# Designing a minibinder against a polymerase beta nucleotidyltransferase domain-containing protein

The target is a polymerase beta nucleotidyltransferase domain-containing protein from the Bacteroidota/Chlorobiota group, possibly just one of its domains.

Target sequence: MRKNNKIKTLGIDDFKLVAKIKKILNSQFKNSVEDIYCYGSRISKNNKDSDFDLVLVTTKNLDWKKEYQYSKIIIDLGIENNIVFDPQFISKADLKKFTFHPYIQEVISTGQVI

Starting binder sequence: MSPLEKALRRLKRELIKLMIYVRKNLDNPEEKKEFEEIFEPLWKPIFIKMRKSRFRYSPEELEEFEELIKELQ

Backbone model:
Amino acid sequence: MRKNNKIKTLGIDDFKLVAKIKKILNSQFKNSVEDIYCYGSRISKNNKDSDFDLVLVTTKNLDWKKEYQYSKIIIDLGIENNIVFDPQFISKADLKKFTFHPYIQEVISTGQVI
Amino acid sequence: MSPLEKALRRLKRELIKLMIYVRKNLDNPEEKKEFEEIFEPLWKPIFIKMRKSRFRYSPEELEEFEELIKELQ
């Protein structure tokens, strides 16, 4: 298994939609999103009715106003596609700092990065 | 996941599902806009509260919520 950016549990349409989210956010906010981890039951079970859990890894910590702006874009795009996105945000630095936190370990070990 | 995080995540999910239902099932643009204007003030405080990730909730907040869950049973 590669490492990795495997797409074995994420359908192609979901992959394209998350990639579109990353592109839109980086166009609007100066390349601020490095990676998006997709995790949770939508990945592990291929369950289209479950929430689409995301962790967005950003270049800098975002304050709550920026997180709200990013989340509104993500949620609105999800609504248009009948998807309940549940975005969370962490900076690259904090991702490394908290790498052994149980939540972060779950996201890294079970998730797919885009 | 703590019971508090689970409850807040569930609340957020249900609000988004309701917006999906409204956008699909209300054809009148004025009624859609009215619902969205009601939705925003409900959503924003929940988002601000939910912004604290699982690793950011204090032990006190988690303990308080767990006590409420026990009393509701």

All structures and binding effects here are computed estimates that only experiments could confirm.

## 1. Mutant R9K

Problem: The starting binder has no reliable placement on the target, so R9, in its first helix, has no known partners. What does R9K do?

Solution: The ranking is about the same and the placement stays uncertain. Exchanging one positive side chain for another settles nothing here, and the starting design remains the parent sequence.

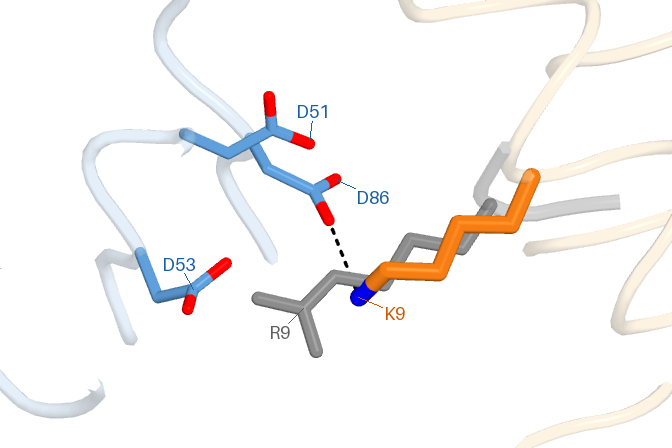
R9K near target D51, D53 and D86, with the old side chain gray, the new one orange and target residues blue. The close-ups each come from a single predicted structure, whose polar contacts are dashed; a bond that most other predictions lack is treated as absent in the text.

## 2. Mutant K12I

Problem: Binder K12, also in the first helix, likewise has no dependable contacts. How does K12I, a branched hydrocarbon in place of a charge, fare?

Solution: It ranks worse and is dropped. With neither version docked convincingly, contacts cannot explain why.

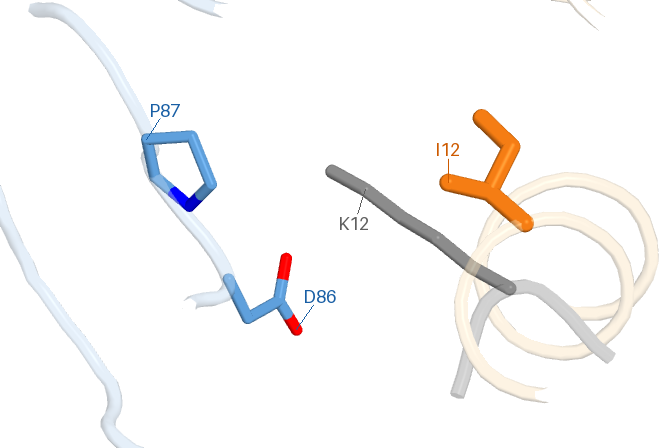
K12I beside target D86 and P87.

## 3. Mutant E64Q

Problem: Binder E64 lies in the third helix, with no established target partner. What follows when E64Q removes its negative charge?

Solution: The modelled interface improves, and this mutant becomes the parent sequence. The binder now adopts a credible pose, although Q64 makes no consistent contact with the target. The effect is presumably indirect, perhaps through the binder's overall charge or helix packing.

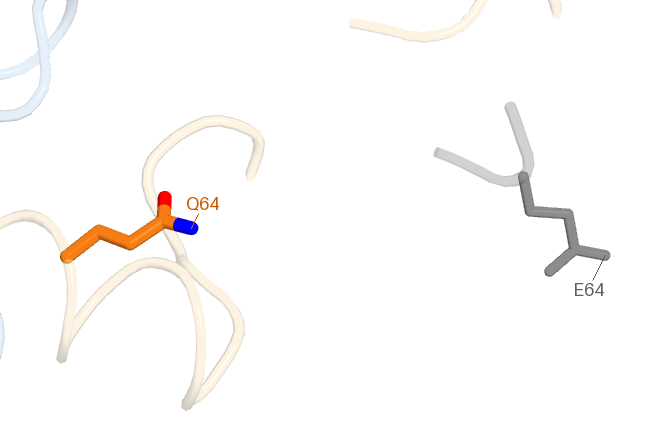
E64Q, with no target residue close enough to be drawn.

## 4. Mutant R13L

Problem: In the first helix, binder R13 lies against target D51 and V84 and forms salt bridges with D51, D53 and D86. What is the effect of R13L?

Solution: The mutation is predicted to weaken binding and is discarded. The binder loses its defined pose, probably because leucine cannot balance this cluster of negative charges.

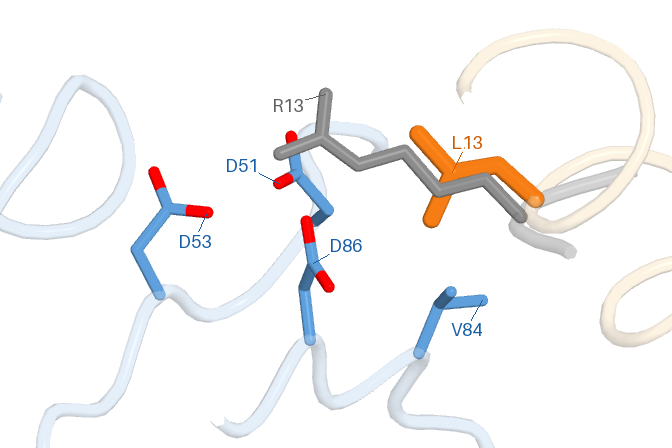
R13L among target D51, D53, V84 and D86.

## 5. Mutant M19F

Problem: Binder M19, further along the first helix, rests on target I79. How does the aromatic replacement M19F compare?

Solution: It ranks worse, with no dependable docking, so methionine stays. Both residues are hydrophobic, but a rigid ring may fit less easily than a flexible chain.

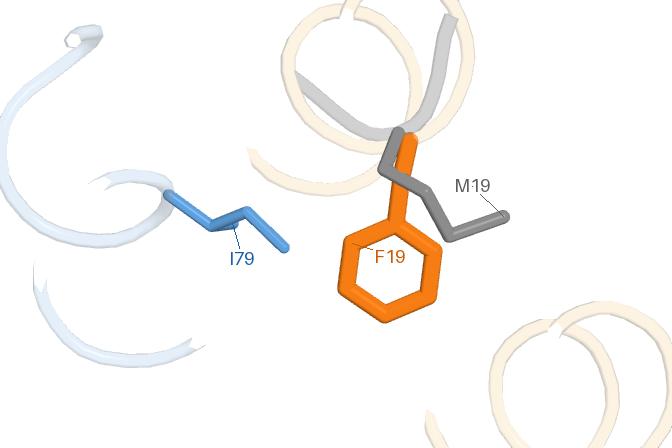
M19F next to target I79.

## 6. Mutant K44F

Problem: Binder K44, in the second helix, lies against target W64 and Y68. What happens when K44F offers these rings another ring?

Solution: The modelled interface deteriorates and the pose becomes uncertain, so the mutation is not kept. Lysine can lay its carbon chain along an aromatic face while its charged tip stays in water, which phenylalanine cannot imitate.

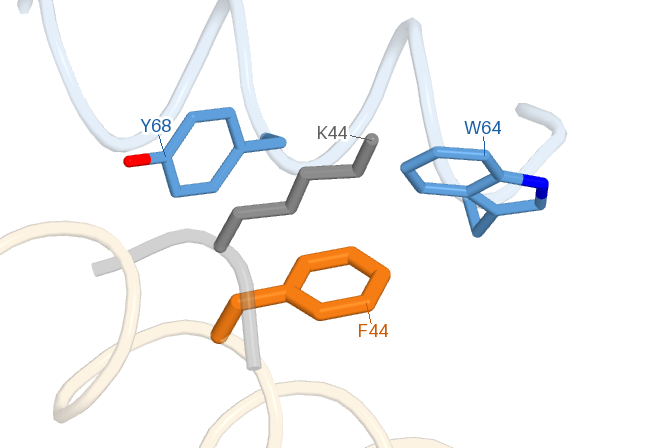
K44F beside target W64 and Y68.

## 7. Mutant F47Q, I48A, Y57G

Problem: In the binder's second helix, F47 touches target Y68 and S71, and I48 touches W64. Binder Y57, in a loop, meets target F98 and H101. What do F47Q, I48A and Y57G do together?

Solution: The combination is predicted to be harmless but no better, and the parent sequence stands. Binder Q47 hydrogen-bonds to target Q88, while A48 and G57 make no lasting contact. The binder shifts, with its I16 moving from target V84 to D86, its M19 from I79 to I75, and its I20 from N82 to V84. This repacking may offset the losses.

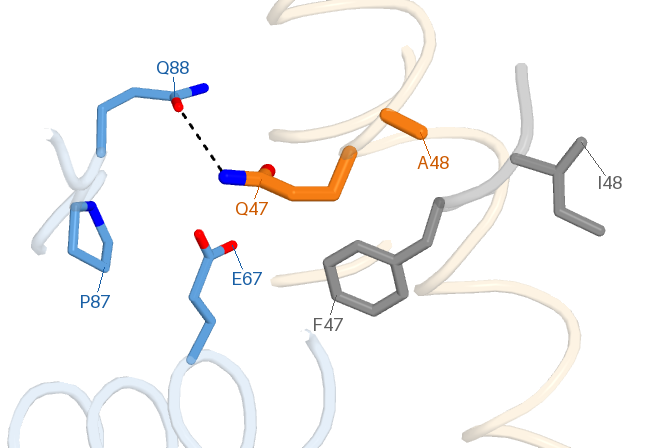
F47Q and I48A, with target E67, P87 and Q88.

## 8. Mutant M19V

Problem: The parent sequence has binder M19 against target I79. What does the smaller side chain of M19V do?

Solution: Predicted binding is weaker, no clear pose remains, and the mutant is set aside. Valine is short and less suited to helices. Since phenylalanine also ranks worse, the position seems to favor methionine's flexible reach over hydrophobicity alone.

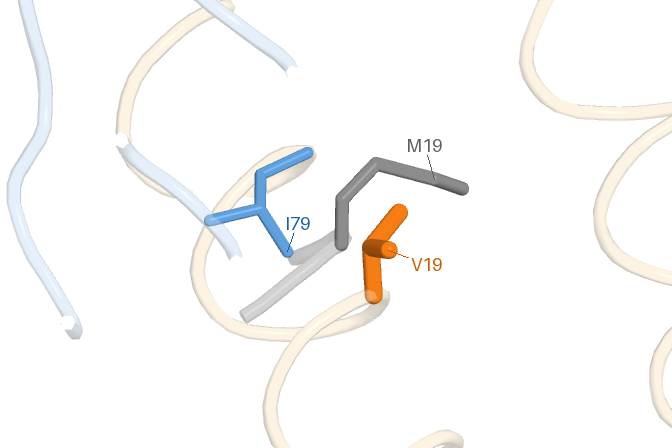
M19V next to target I79.

## 9. Mutant R51F

Problem: Binder R51, in the second helix, hydrogen-bonds to the backbone of target L62 and touches D63, W64 and E67. How does R51F fare?

Solution: The mutation is predicted to be harmful and is rejected. The binder no longer docks reliably, plausibly because phenylalanine has no hydrogen-bonding group to offer the target's backbone.

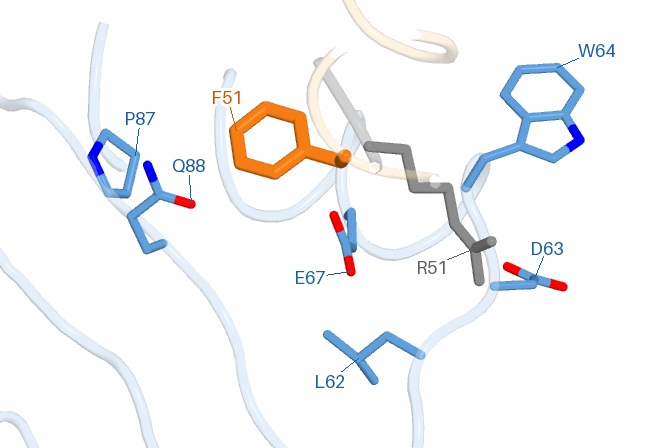
R51F with target L62, D63, W64, E67, P87 and Q88.

## 10. Mutant R51Q

Problem: Binder R51 still reaches the backbone of target L62 and lies along D63, W64 and E67. What does R51Q, a shorter and neutral amide, do?

Solution: It is predicted to strengthen binding and joins the parent sequence. Binder Q51 hydrogen-bonds to the backbone of target L62 and W64 and to E67, while resting on W64. An amide both donates and accepts hydrogen bonds, which probably suits this site better than arginine or phenylalanine.

Elsewhere, binder M1, R9 and F55 gain contact with target Y103, Q88 and F98, respectively. Binder I20 leaves target N82, and binder K44 leaves target Y68.

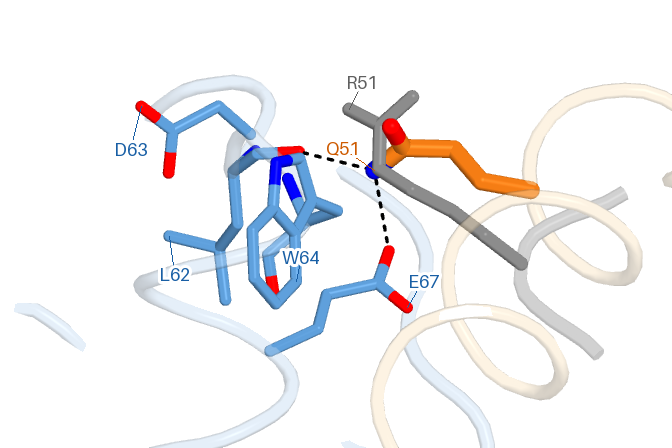
R51Q with target L62, D63, W64 and E67.

## 11. Mutant R9K, E40D, L68M

Problem: Binder R9 now forms salt bridges with target D53 and D86, hydrogen-bonds to Y39 and touches Q88. Binder E40, in the second helix, hydrogen-bonds to target Y68, while binder L68, in the third, has no regular partner. What comes of R9K, E40D and L68M together?

Solution: This mutant ranks worse and is not carried forward. In a shifted pose, binder K9 keeps the salt bridges but loses target Y39 and Q88. Binder D40 only grazes target K72, and binder M68 reaches target W64. The lost hydrogen bonds may matter, but no single mutation can be blamed. R9K alone was neutral only in a binder without a settled pose.

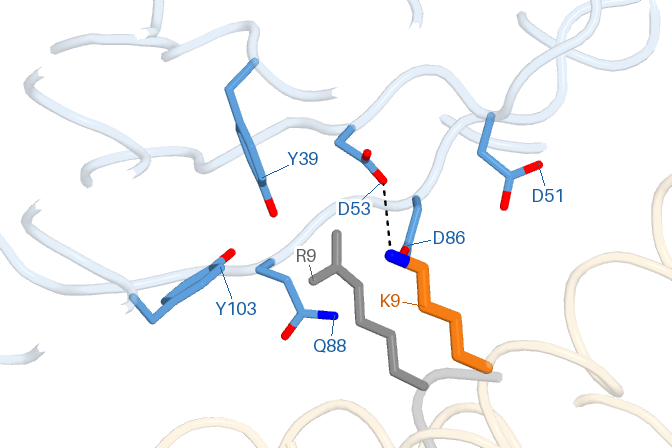
R9K with target Y39, D51, D53, D86, Q88 and Y103.

## 12. Mutant K44L

Problem: In the current parent sequence, binder K44 leans on target W64. How does the aliphatic replacement K44L perform?

Solution: Predicted binding is far weaker, so lysine is retained. The mutant finds no trustworthy pose. With phenylalanine also unfavorable, lysine's charge or slender shape seems to matter more than added hydrophobic surface.

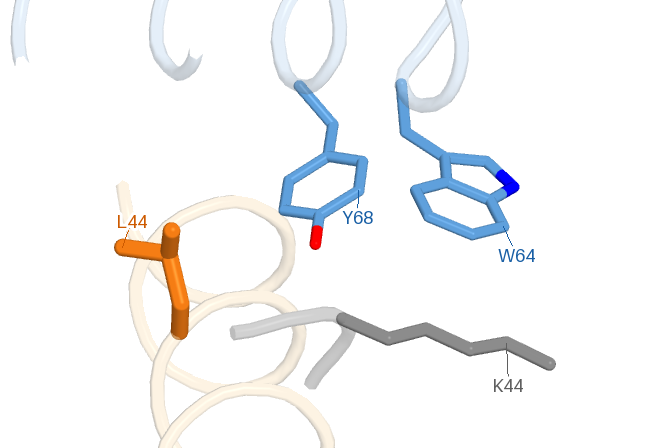
K44L beside target W64 and Y68.

## 13. Mutant R23K

Problem: Binder R23, in the first helix, lies on target I79. What does the charge-preserving R23K change?

Solution: The mutation is predicted to be helpful and enters the parent sequence. Binder K23 keeps the contact with target I79 and adds a salt bridge to D76, perhaps because lysine places its charge more conveniently.

Other contacts move too. Binder K12 switches its salt bridge from target D86 to E67, and binder M19 gains target Y68 and K72. Binder R9 loses its bridge to target D53, and binder R13 its packing against target D51.

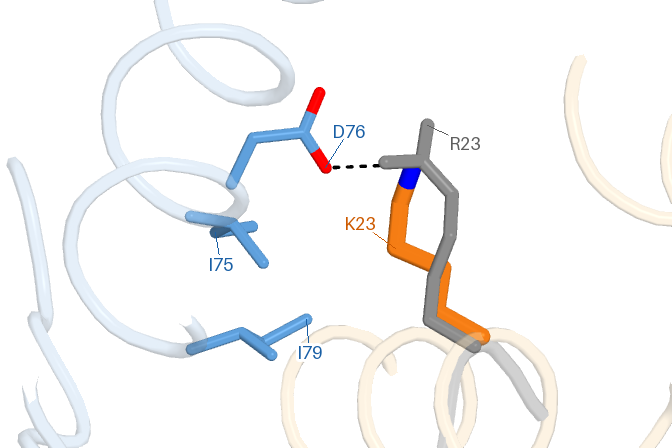
R23K with target I75, D76 and I79.

## 14. Mutant W43F

Problem: Binder W43, in the second helix, sits against target W64, Y68 and S71 and hydrogen-bonds to E67. What is the result of W43F?

Solution: The modelled interface deteriorates sharply, and the parent sequence is unchanged. Binder F43 touches only target Y68, and the pose shifts. Binder K12 loses target E67 and binder M19 loses target Y68 and K72, although binder R9 and R13 recover contacts at the target's aspartates. The smaller ring, lacking tryptophan's NH, may fit poorly with the surrounding residues as they stand.

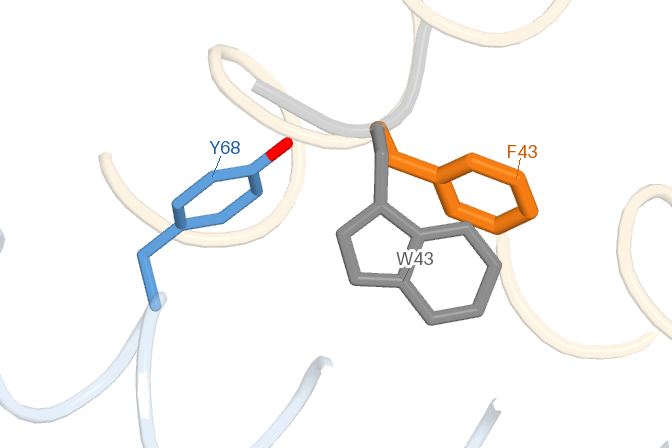
W43F next to target Y68.

## 15. Mutant I16T, W43F, F65I

Problem: Binder I16, in the first helix, touches target I75, and binder W43 contacts target W64, E67, Y68 and S71. Binder F65, in the third helix, has no persistent target contact. What do I16T, W43F and F65I do together?

Solution: The mutant ranks better, and all three mutations pass into the parent sequence. Binder T16 still touches target I75, F43 meets only target Y68, and I65 stays off the interface. Binder R9 regains its salt bridge to target D53, K12 returns from target E67 to D86, and R13 settles against D86.

These changes resemble those of W43F alone, so contacts do not explain the reversal. I16T, F65I or both may adjust the binder's own packing to accommodate phenylalanine, but neither is tested separately.

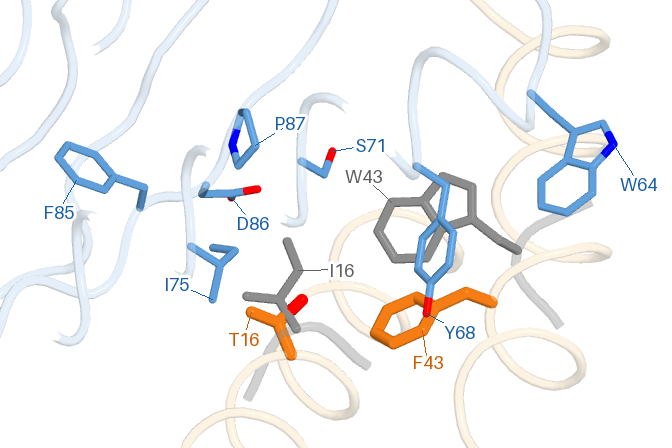
W43F and I16T with target W64, Y68, S71, I75, F85, D86 and P87.

## 16. Mutant K44Y

Problem: Binder K44 remains against target W64. What does K44Y, a ring with a polar hydroxyl, do there?

Solution: It ranks far worse and is discarded, with no well-defined pose. A hydroxyl apparently cannot stand in for lysine's flexible, charged chain, in keeping with the phenylalanine and leucine results.

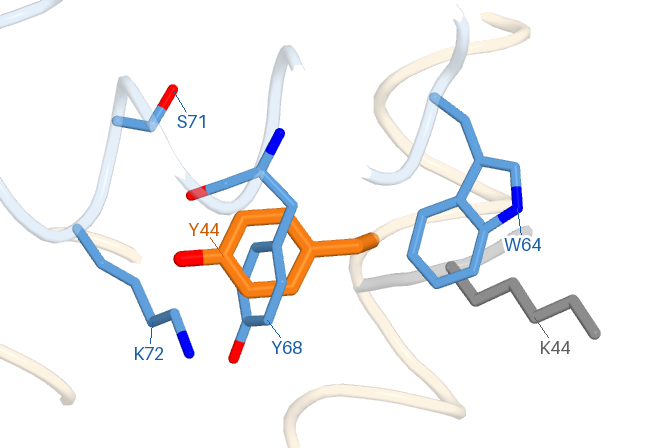
K44Y with target W64, Y68, S71 and K72.

## The best design and what the target favors

The best design is mutant 15, carrying I16T, R23K, W43F, R51Q, E64Q and F65I. It ranks far better than the start and has a confidently predicted interface.

Final binder sequence: MSPLEKALRRLKRELTKLMIYVKKNLDNPEEKKEFEEIFEPLFKPIFIKMQKSRFRYSPEELEQIEELIKELQ

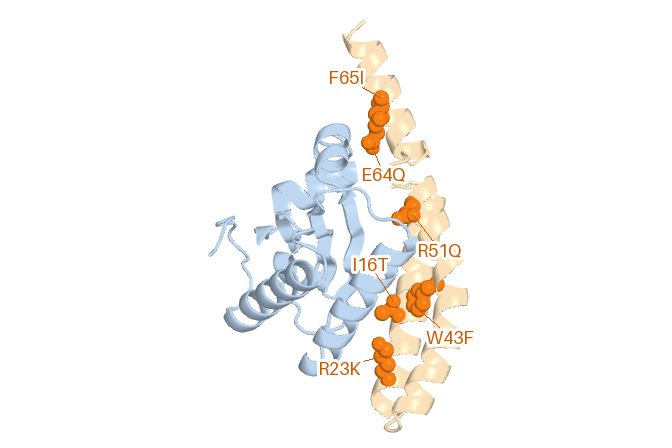
The whole final complex, with the target pale blue, the binder pale orange and side chains that differ from the start as orange spheres.

The predictions favor positive side chains facing the target's D51, D53 and D86, supplied by binder R9, K12, R13 and K17. Beside them, binder T16, M19 and I20 cover target I75, while binder K23 lies on target I79 and pairs with D76.

The binder's second helix covers target W64 and Y68 with E40, F43, K44, F47 and I48. Its position 51 does best with glutamine, which hydrogen-bonds to the target's backbone and E67. Binder F55 and Y57 add aromatic contacts around target F98 and H101, though neither is tested alone, and mutant 7 tolerates losing Y57.

The predictions disfavor leucine at binder position 13, phenylalanine or valine at 19, phenylalanine at 51, and any of the hydrophobic replacements tried for K44. They favor phenylalanine at 43 only in the company of I16T and F65I, so a mutation is best judged together with the rest of the binder.